The target is an acylphosphatase from Verrucomicrobiota, possibly one domain of a longer protein. The site in question spans helices, neighbouring loops and a little strand, and the binder is an antibody Fv. All structures and binding outcomes here come from computation, not measurement.

Target sequence: MKKRLRAIYSGRVQGVGFRATVARLARHFPLEGAIWNRRDGRVELVVEGEQSAIAGLLDAIRDTHLAPWIDSVDVLWEEPTNQLRGFSISWEEDLHSGC

Starting Fv: VH: EVQLQESGPSLVKPSQTLSLTCSVTGDSSNIPEWSWIRKFPGNKLEYMGYIHSNGNTNYHPSLKSRISITRDTSKNQHYLQLSSVTTEDTATYYCANPLLGYWGEGTLVTVSA VL: DIVLTQSPATLSVTPGDSVSLSCRASQSVSSDLHWYQQKSHESPRLLIKYAKVLESGIPSRFSGSGSGTDFTLSINSVETEDFGMYFCQQDYGDLDTFGGGTKLEIK

Backbone model:
Amino acid sequence: MKKRLRAIYSGRVQGVGFRATVARLARHFPLEGAIWNRRDGRVELVVEGEQSAIAGLLDAIRDTHLAPWIDSVDVLWEEPTNQLRGFSISWEEDLHSGC
Amino acid sequence: EVQLQESGPSLVKPSQTLSLTCSVTGDSSNIPEWSWIRKFPGNKLEYMGYIHSNGNTNYHPSLKSRISITRDTSKNQHYLQLSSVTTEDTATYYCANPLLGYWGEGTLVTVSA
Amino acid sequence: DIVLTQSPATLSVTPGDSVSLSCRASQSVSSDLHWYQQKSHESPRLLIKYAKVLESGIPSRFSGSGSGTDFTLSINSVETEDFGMYFCQQDYGDLDTFGGGTKLEIK
């Protein structure tokens, strides 16, 4: 059953290769999604796929060398839109309309 | 168990398009991507590119003007097209997910006039 | 792209010998380096993933070490079934690449 997760990462998460690292990890999971920097200094991730695949990605992020730079993660489970295409990195937060 | 099988022509003339099919059987729902890899005479491997379950593709830079990897999810098939072939494209072609350990049997394609 | 250089190109040994195969990356690939065996007329077989993790079903005489740019596949007490080609592969960069291979042969 397809699920949707939104995660917002706080900490030293911009300008340190965090988005690129997450995108590289996401390649190994059957997920669609997007990750982008927020103007408030946080990084926002949205993903759709099976719950086990989403959990696998979150675990992989937690196990990276970047984990000490993450202060907190706000997680929200949402209804899947089925509009995400691929997995992308954006410089803006309006990517959800192209999903 | 997941099984991969390549199919297509074994002989292609120069300047033509090489077209191969990878048929996937078994439960592949957790497999994130499908790669095409070729082995040249002399035992050299080249990673040609992949298609991800989310639709993303990535191609070897030397091939990107000639390669297309596509899929038909309803048939559980992935396709390789390589245009404008030369004798240097003679190789055994594999469809695979290397890191999960899934490889097809390979199909030898000879490019000869 | 990231170039993987394997050495030696050919390694001739007697069964029972222990050997080490080298793979060097042109830039760091962290631990995202994997090892494959390919015997004549067979498809490649995954041996080691993430530099050090032995794949299920692979004999414990195989082991991997290294990180960054220098990696080693070790075979402790080579058996007759081990002869064939060995390839390293990285998936750290924008595109996966394979090394040129090492042929492990008898004698």

H: and L: mark the antibody's heavy and light chains, and residues without a prefix belong to the target. Numbering runs sequentially along each chain rather than following an antibody scheme. Each mutant is built on, and compared with, the best design so far. The starting Fv has no reliable placement on the target.

L:Tyr50→Phe comes out behind in the prediction. The swap removes a hydroxyl from CDR-L2, but neither version settles on the target, so there are no contacts to explain the result.

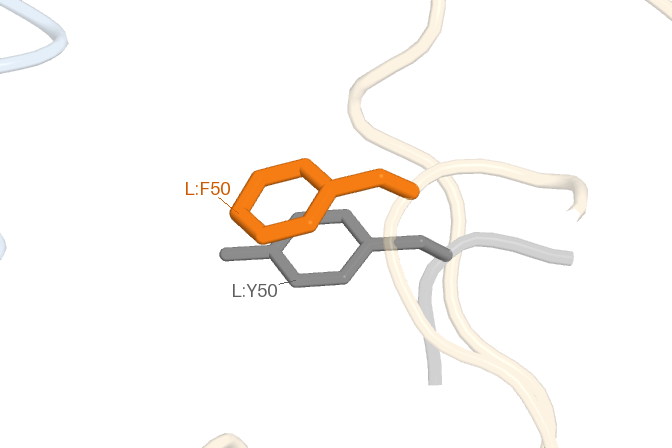
L:Tyr50→Phe, with no target residue near enough to draw; close-ups show old side chains in gray, new ones in orange and target residues in blue. Here and below, any dashes link polar atoms that lie close in one sampled model; the text follows the consensus of the predictions, so the two can differ.

H:Ser29→Ala/L:Asp32→Phe comes out ahead, and both swaps are kept. The Fv now has a defined pose, with L:Phe32 of CDR-L1 lying against Thr21, Arg24 and Leu25. A ring plausibly suits this helical patch, where leucine and the arginine stem offer nonpolar surface. H:Ala29 in CDR-H1 makes no lasting contact, though the two swaps' contributions cannot be separated.

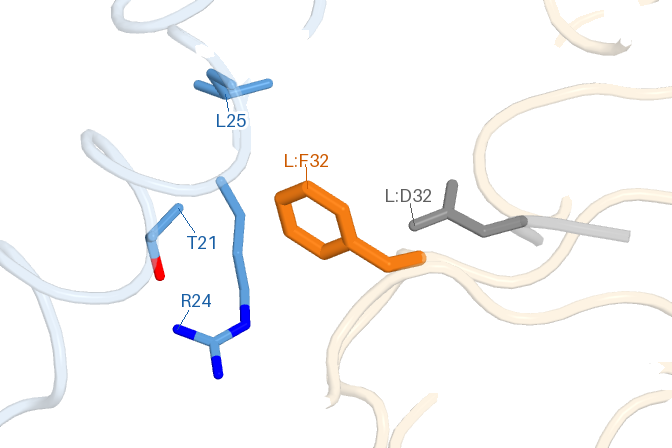
L:Asp32→Phe beside Thr21, Arg24 and Leu25.

With L:Tyr92→His/L:Asp94→Leu, the prediction falls far behind. In CDR-L3, L:Tyr92 had hydrogen-bonded to Arg24 through its backbone, while L:Asp94 grazed the same residue. The mutant has no dependable pose. Removing a negative charge near an arginine may contribute.

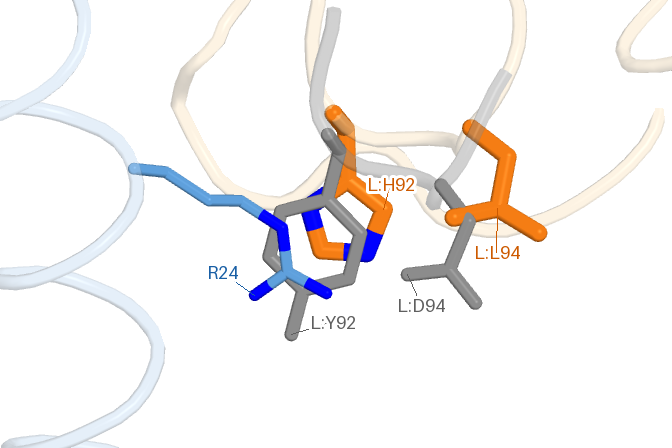
L:Tyr92→His/L:Asp94→Leu near Arg24.

H:Asn54→Phe/L:Asp91→Lys also lands far behind, again without a settled pose. H:Asn54 in CDR-H2 only brushed Glu32, Gly86 and Phe87, whereas L:Asp91 in CDR-L3 hydrogen-bonded to His28. Reversing the charge at that bond is a likely cost, though the bulky new ring could also be responsible.

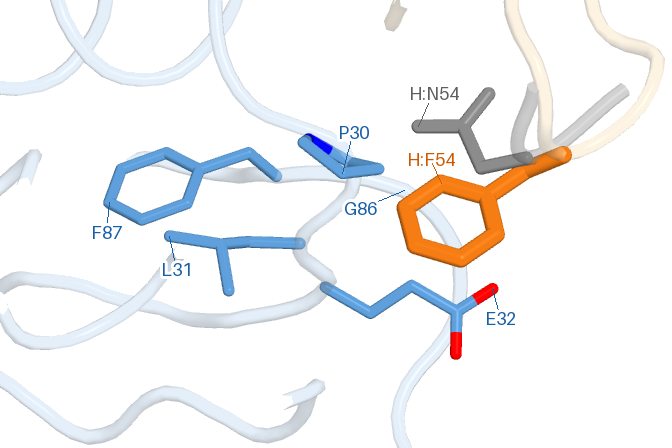
H:Asn54→Phe overlaid on the earlier pose, with Glu32, Gly86 and Phe87 among the residues drawn.

H:Leu100→Tyr moves ahead and is carried forward. The CDR-H3 leucine had no steady partner, but tyrosine hydrogen-bonds to the backbone of His28. Its reach and polar tip appear to turn an idle position into a useful one.

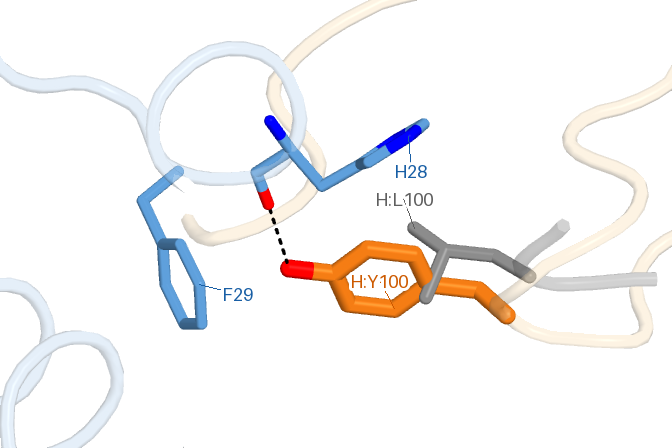
H:Leu100→Tyr beside His28 and Phe29.

The next mutant, H:Pro32→Glu/L:Tyr92→Arg, comes out behind. H:Pro32 in CDR-H1 had nestled against His28, Phe29 and Pro30, but the Fv now binds in a different modelled pose, with glutamate only skimming Gly86 and Phe87. L:Arg92 meets Leu25 and Thr64 instead of Arg24. A charge may fit poorly in the proline's ring-lined niche, and Arg24 may repel the new arginine.

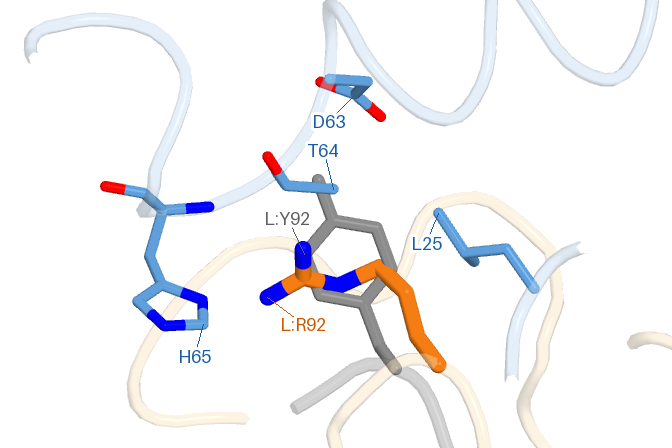
L:Tyr92→Arg near Leu25, Asp63, Thr64 and His65, with the old binder overlaid on the new pose.

H:Tyr50→Asp/H:Ser53→Asp/H:Leu99→Ala drops far behind. In CDR-H2, H:Tyr50 had rested on Arg27 and H:Ser53 had brushed Pro30, while H:Leu99 in CDR-H3 lay against His28. No reliable pose remains. The combined loss of packing surface and addition of charge probably outweighs any attraction between aspartate and Arg27.

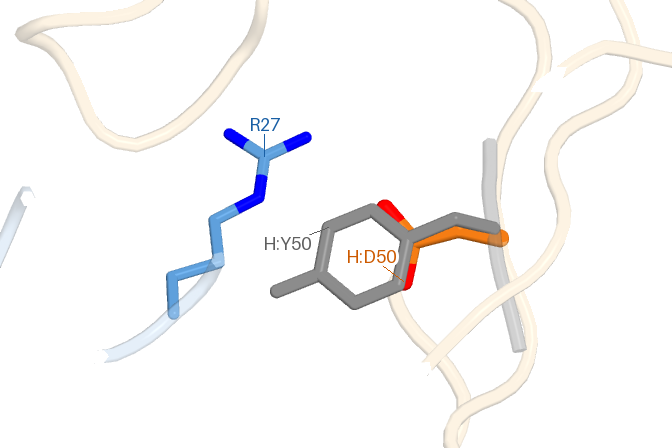
H:Tyr50→Asp overlaid on the earlier pose, beside Arg27.

H:Ser53→Phe/H:Leu99→Tyr/L:Tyr50→Phe comes out far ahead, and all three swaps stay. H:Phe53 sits firmly on Pro30, which serine hardly reached. H:Tyr99 keeps the contact with His28 and adds Phe29. L:Phe50 extends from Leu25 to Asp63 and Thr64.

Elsewhere, H:Asn30 gains a hydrogen bond to Ser52, L:Val53 meets Asp63 and L:Asp91 closes against His28, although H:His52 loses its bond to the Arg27 backbone. Broader aromatic packing is a reasonable explanation, but no single swap can take the credit. L:Tyr50→Phe fell behind on its own in the starting Fv, so its value may depend on its surroundings.

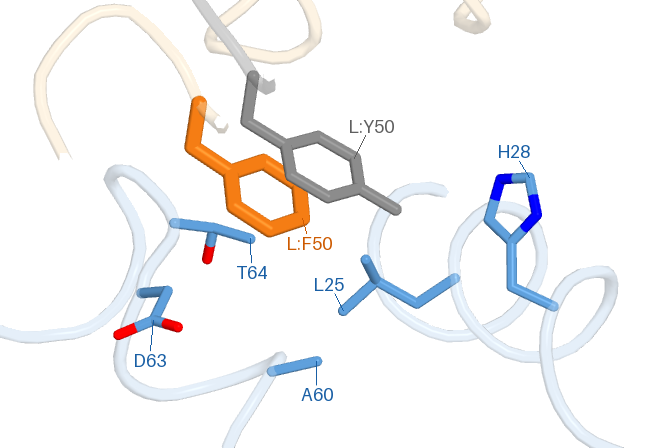
L:Tyr50→Phe among Leu25, His28, Ala60, Asp63 and Thr64.

For H:Pro32→His/H:Tyr99→Leu/H:Tyr100→Leu, the prediction is far behind. Of the proline's partners, histidine keeps only Pro30. H:Leu99 loses Phe29, and H:Leu100 loses the bond to the His28 backbone. The pose shifts, breaking the bonds from H:Asn30 to Ser52 and L:Ser30 to His65 and parting L:Phe50 from Asp63. A looser hold around His28 and Phe29 seems to affect both chains.

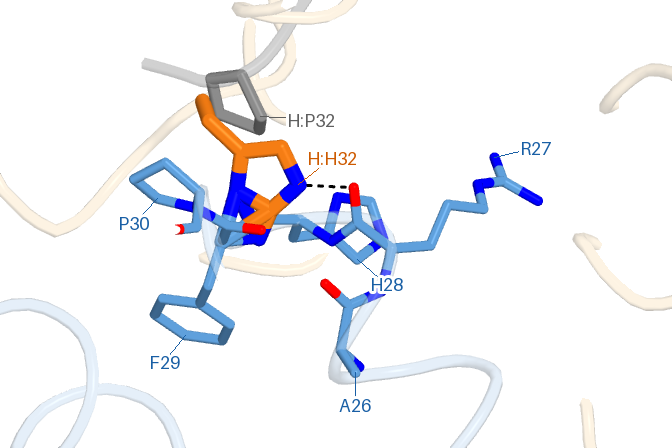
H:Pro32→His beside the target stretch from Ala26 to Pro30.

H:Ala29→Val/H:Tyr99→Ile/L:Phe50→Asn trails by a wide margin. Valine grazes Pro30 just as alanine did. H:Ile99 reaches His28 but not Phe29, and L:Asn50 gives up Leu25, Asp63 and Thr64. L:Ser31 also loses side-chain bonding and packing with His65, and L:Val53 leaves Asp63. A new salt bridge from L:Asp94 to Arg24 apparently cannot make up for the missing rings.

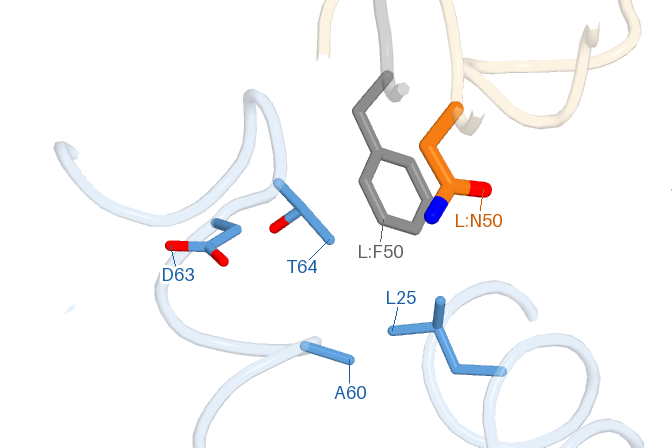
L:Phe50→Asn near Leu25, Ala60, Asp63 and Thr64.

L:Ser31→Tyr/L:Asp91→Leu/L:Asp96→Val finishes far behind. The CDR-L1 serine had hydrogen-bonded to both the backbone and side chain of His65, whereas tyrosine merely leans on it. In CDR-L3, leucine drops the bond to His28 and valine drops a salt bridge with Arg27.

L:Asp94 picks up Arg27 and L:Tyr92 adds a bond to Arg24, but H:Glu33 loses its packing against Arg27, H:Tyr47 its bond to that residue, and H:Tyr99 its contact with Phe29. These histidines and Arg27 seem to need well-placed polar partners more than added bulk.

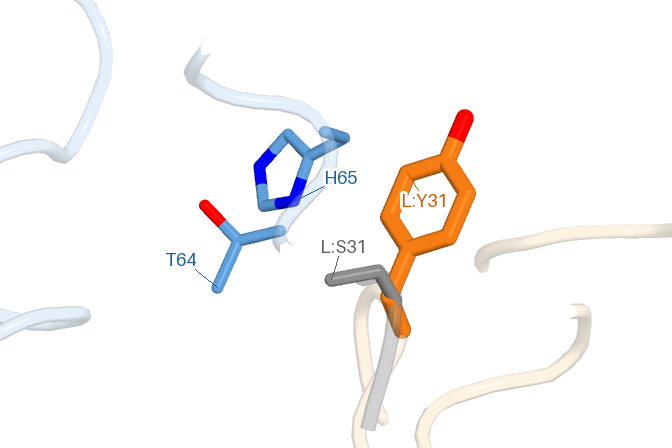
L:Ser31→Tyr beside Thr64 and His65.

L:Phe50→Tyr/L:Asp91→Arg comes out far behind, with no trustworthy pose. Phenylalanine had covered Leu25, Asp63 and Thr64, and aspartate had bonded to His28. Tyrosine at L:50 was compatible with a pose earlier, so suspicion falls on the long, positive arginine, which echoes the lysine tried at L:91.

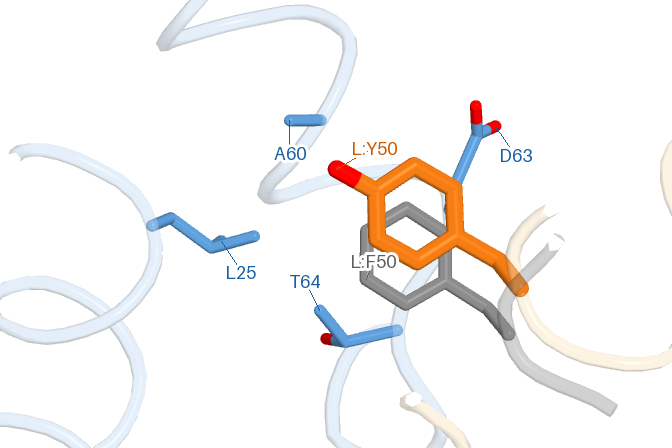
L:Phe50→Tyr near Leu25, Ala60, Asp63 and Thr64.

H:Tyr99→Asn alone puts the prediction far behind. Asparagine still meets His28 but misses Phe29, as leucine and isoleucine did. The pose shifts, and although H:Phe53 gains Glu32, H:Asn30 loses its bond to Ser52 and L:Ser31 loosens its hold on His65. This swap isolates the tyrosine's importance, which probably lies in a ring broad enough to span His28 and Phe29.

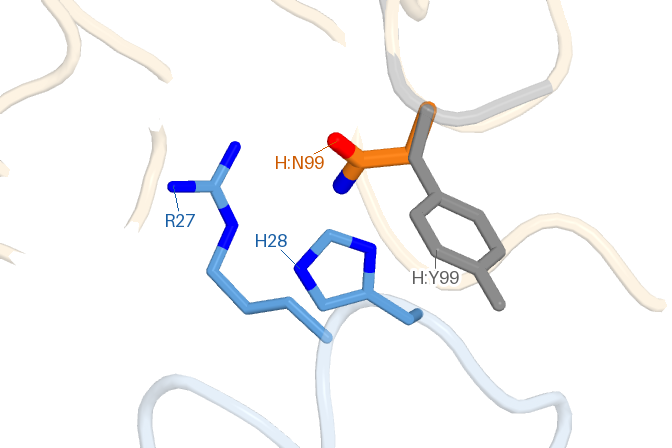
H:Tyr99→Asn near Arg27 and His28, with the old binder overlaid on the new pose.

L:Tyr92→Ile comes out about level and is not adopted. Isoleucine loses the packing against Arg24 but keeps the hydrogen bond, which comes from the antibody backbone and needs no ring. L:Asp94 gains a salt bridge to Arg24, L:Ser31 reaches Thr64, and L:Ser30 trades its bond to His65 for packing. The gains and losses appear to cancel.

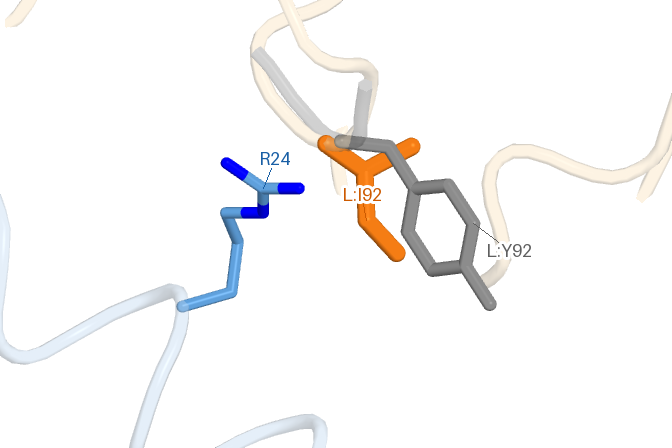
L:Tyr92→Ile beside Arg24.

H:Asn54→Arg comes out ahead and joins the best design so far. Asparagine had no lasting contact, while arginine forms a salt bridge with Glu32, hydrogen-bonds to the Leu31 backbone and rests against Gly86. Length and positive charge together seem to suit this acidic edge of the site.

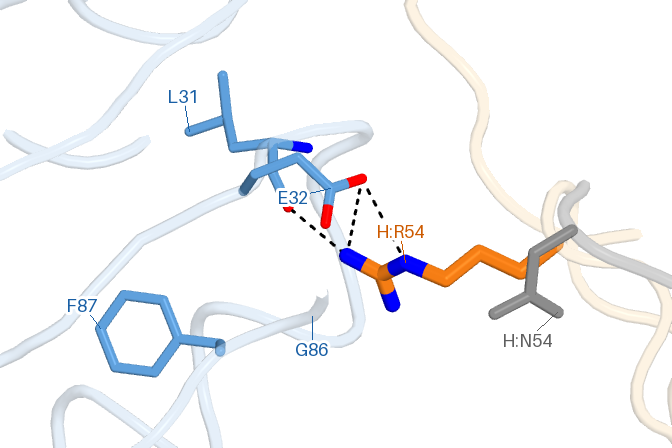
H:Asn54→Arg with Leu31, Glu32, Gly86 and Phe87.

With H:Glu33→His/H:Tyr99→Gln/H:Tyr100→Phe, the mutant falls far behind and loses its defined pose. It gives up the CDR-H1 glutamate's salt bridge to Arg27, the ring spanning His28 and Phe29, and the hydroxyl available for bonding to the His28 backbone. Any of these losses could contribute.

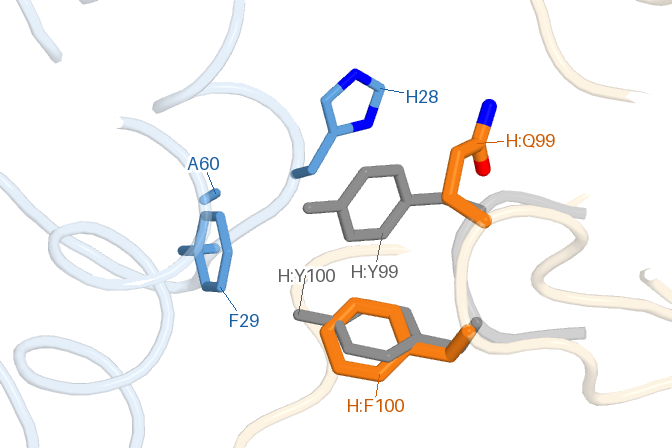
H:Tyr99→Gln/H:Tyr100→Phe near His28, Phe29 and Ala60.

H:Arg54→Ser/L:Phe32→Ile is far behind in the prediction. Serine holds none of the arginine's partners, and isoleucine keeps Thr21 and Leu25 but misses Arg24. H:Asn30 leaves Ser52 and Ala53, and L:Phe50 exchanges Thr64 for Ala60. New contacts from L:Ser67 to His65 and L:Asp94 to Arg24 do not appear to compensate for the shorter side chains.

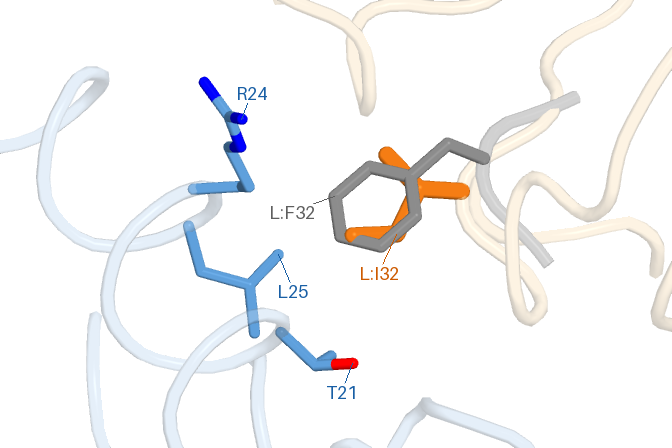
L:Phe32→Ile beside Thr21, Arg24 and Leu25.

H:Arg54→Asn/H:Tyr99→Leu/H:Tyr100→Leu ends up far behind. With these starting residues restored, H:Asn54 only skims Glu32 and Gly86, H:Leu99 misses Phe29, and H:Leu100 has no steady partner. H:Phe53 gains Leu31, but H:Asn30 loses Ser52 and Ala53, and L:Ser31 loses a bond to His65. The retained phenylalanines are evidently not enough to preserve the predicted gain.

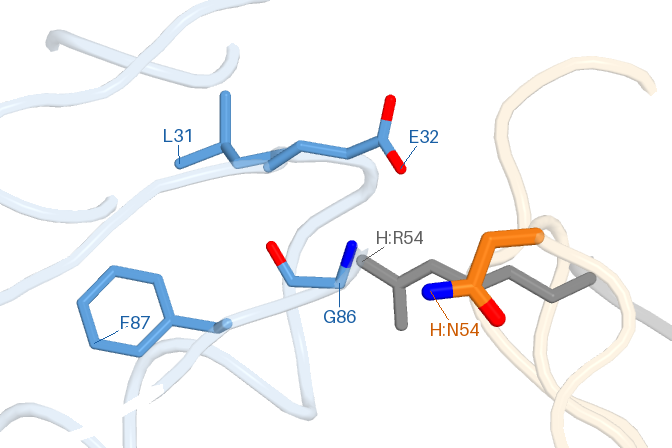
H:Arg54→Asn with Leu31, Glu32, Gly86 and Phe87.

The best design overall carries H:Ser29→Ala/H:Ser53→Phe/H:Asn54→Arg/H:Leu99→Tyr/H:Leu100→Tyr/L:Asp32→Phe/L:Tyr50→Phe. It comes out far ahead of the starting Fv in the prediction, with a confidently modelled interface.

Final Fv: VH: EVQLQESGPSLVKPSQTLSLTCSVTGDSANIPEWSWIRKFPGNKLEYMGYIHFRGNTNYHPSLKSRISITRDTSKNQHYLQLSSVTTEDTATYYCANPYYGYWGEGTLVTVSA VL: DIVLTQSPATLSVTPGDSVSLSCRASQSVSSFLHWYQQKSHESPRLLIKFAKVLESGIPSRFSGSGSGTDFTLSINSVETEDFGMYFCQQDYGDLDTFGGGTKLEIK

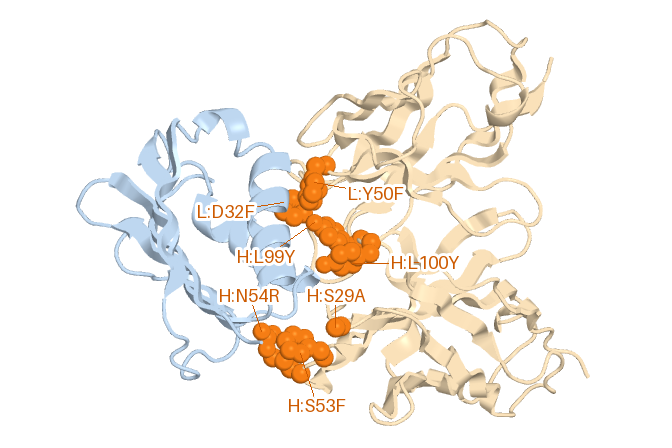
The whole final complex, with the target in pale blue, the binder in pale orange and side chains that differ from the start as orange spheres.

For this target, the predictions favor a binder that encloses His28, Phe29 and Pro30. Single swaps support tyrosine at H:99 for packing, tyrosine at H:100 for a bond to the target backbone, and arginine at H:54 to reach Glu32. Combined swaps support proline at H:32 and phenylalanine at H:53 around Pro30, with phenylalanines at L:32 and L:50 covering Leu25 and its neighbours.

Around this packing, the favored design keeps specific polar partners: H:Glu33 and L:Asp96 for Arg27, backed by H:Tyr50 and the framework residue H:Tyr47; L:Asp91 for His28; L:Ser30 and L:Ser31 for His65; and H:Asn30 for Ser52. L:92 bonds through its backbone and accepts isoleucine as well as tyrosine. The predictions argue against shrinking H:Tyr99 and, on the less direct evidence of combined swaps, against placing a positive charge at L:91, removing the other packing rings, or trading the polar partners of Arg27, His28 and His65 for hydrophobic bulk.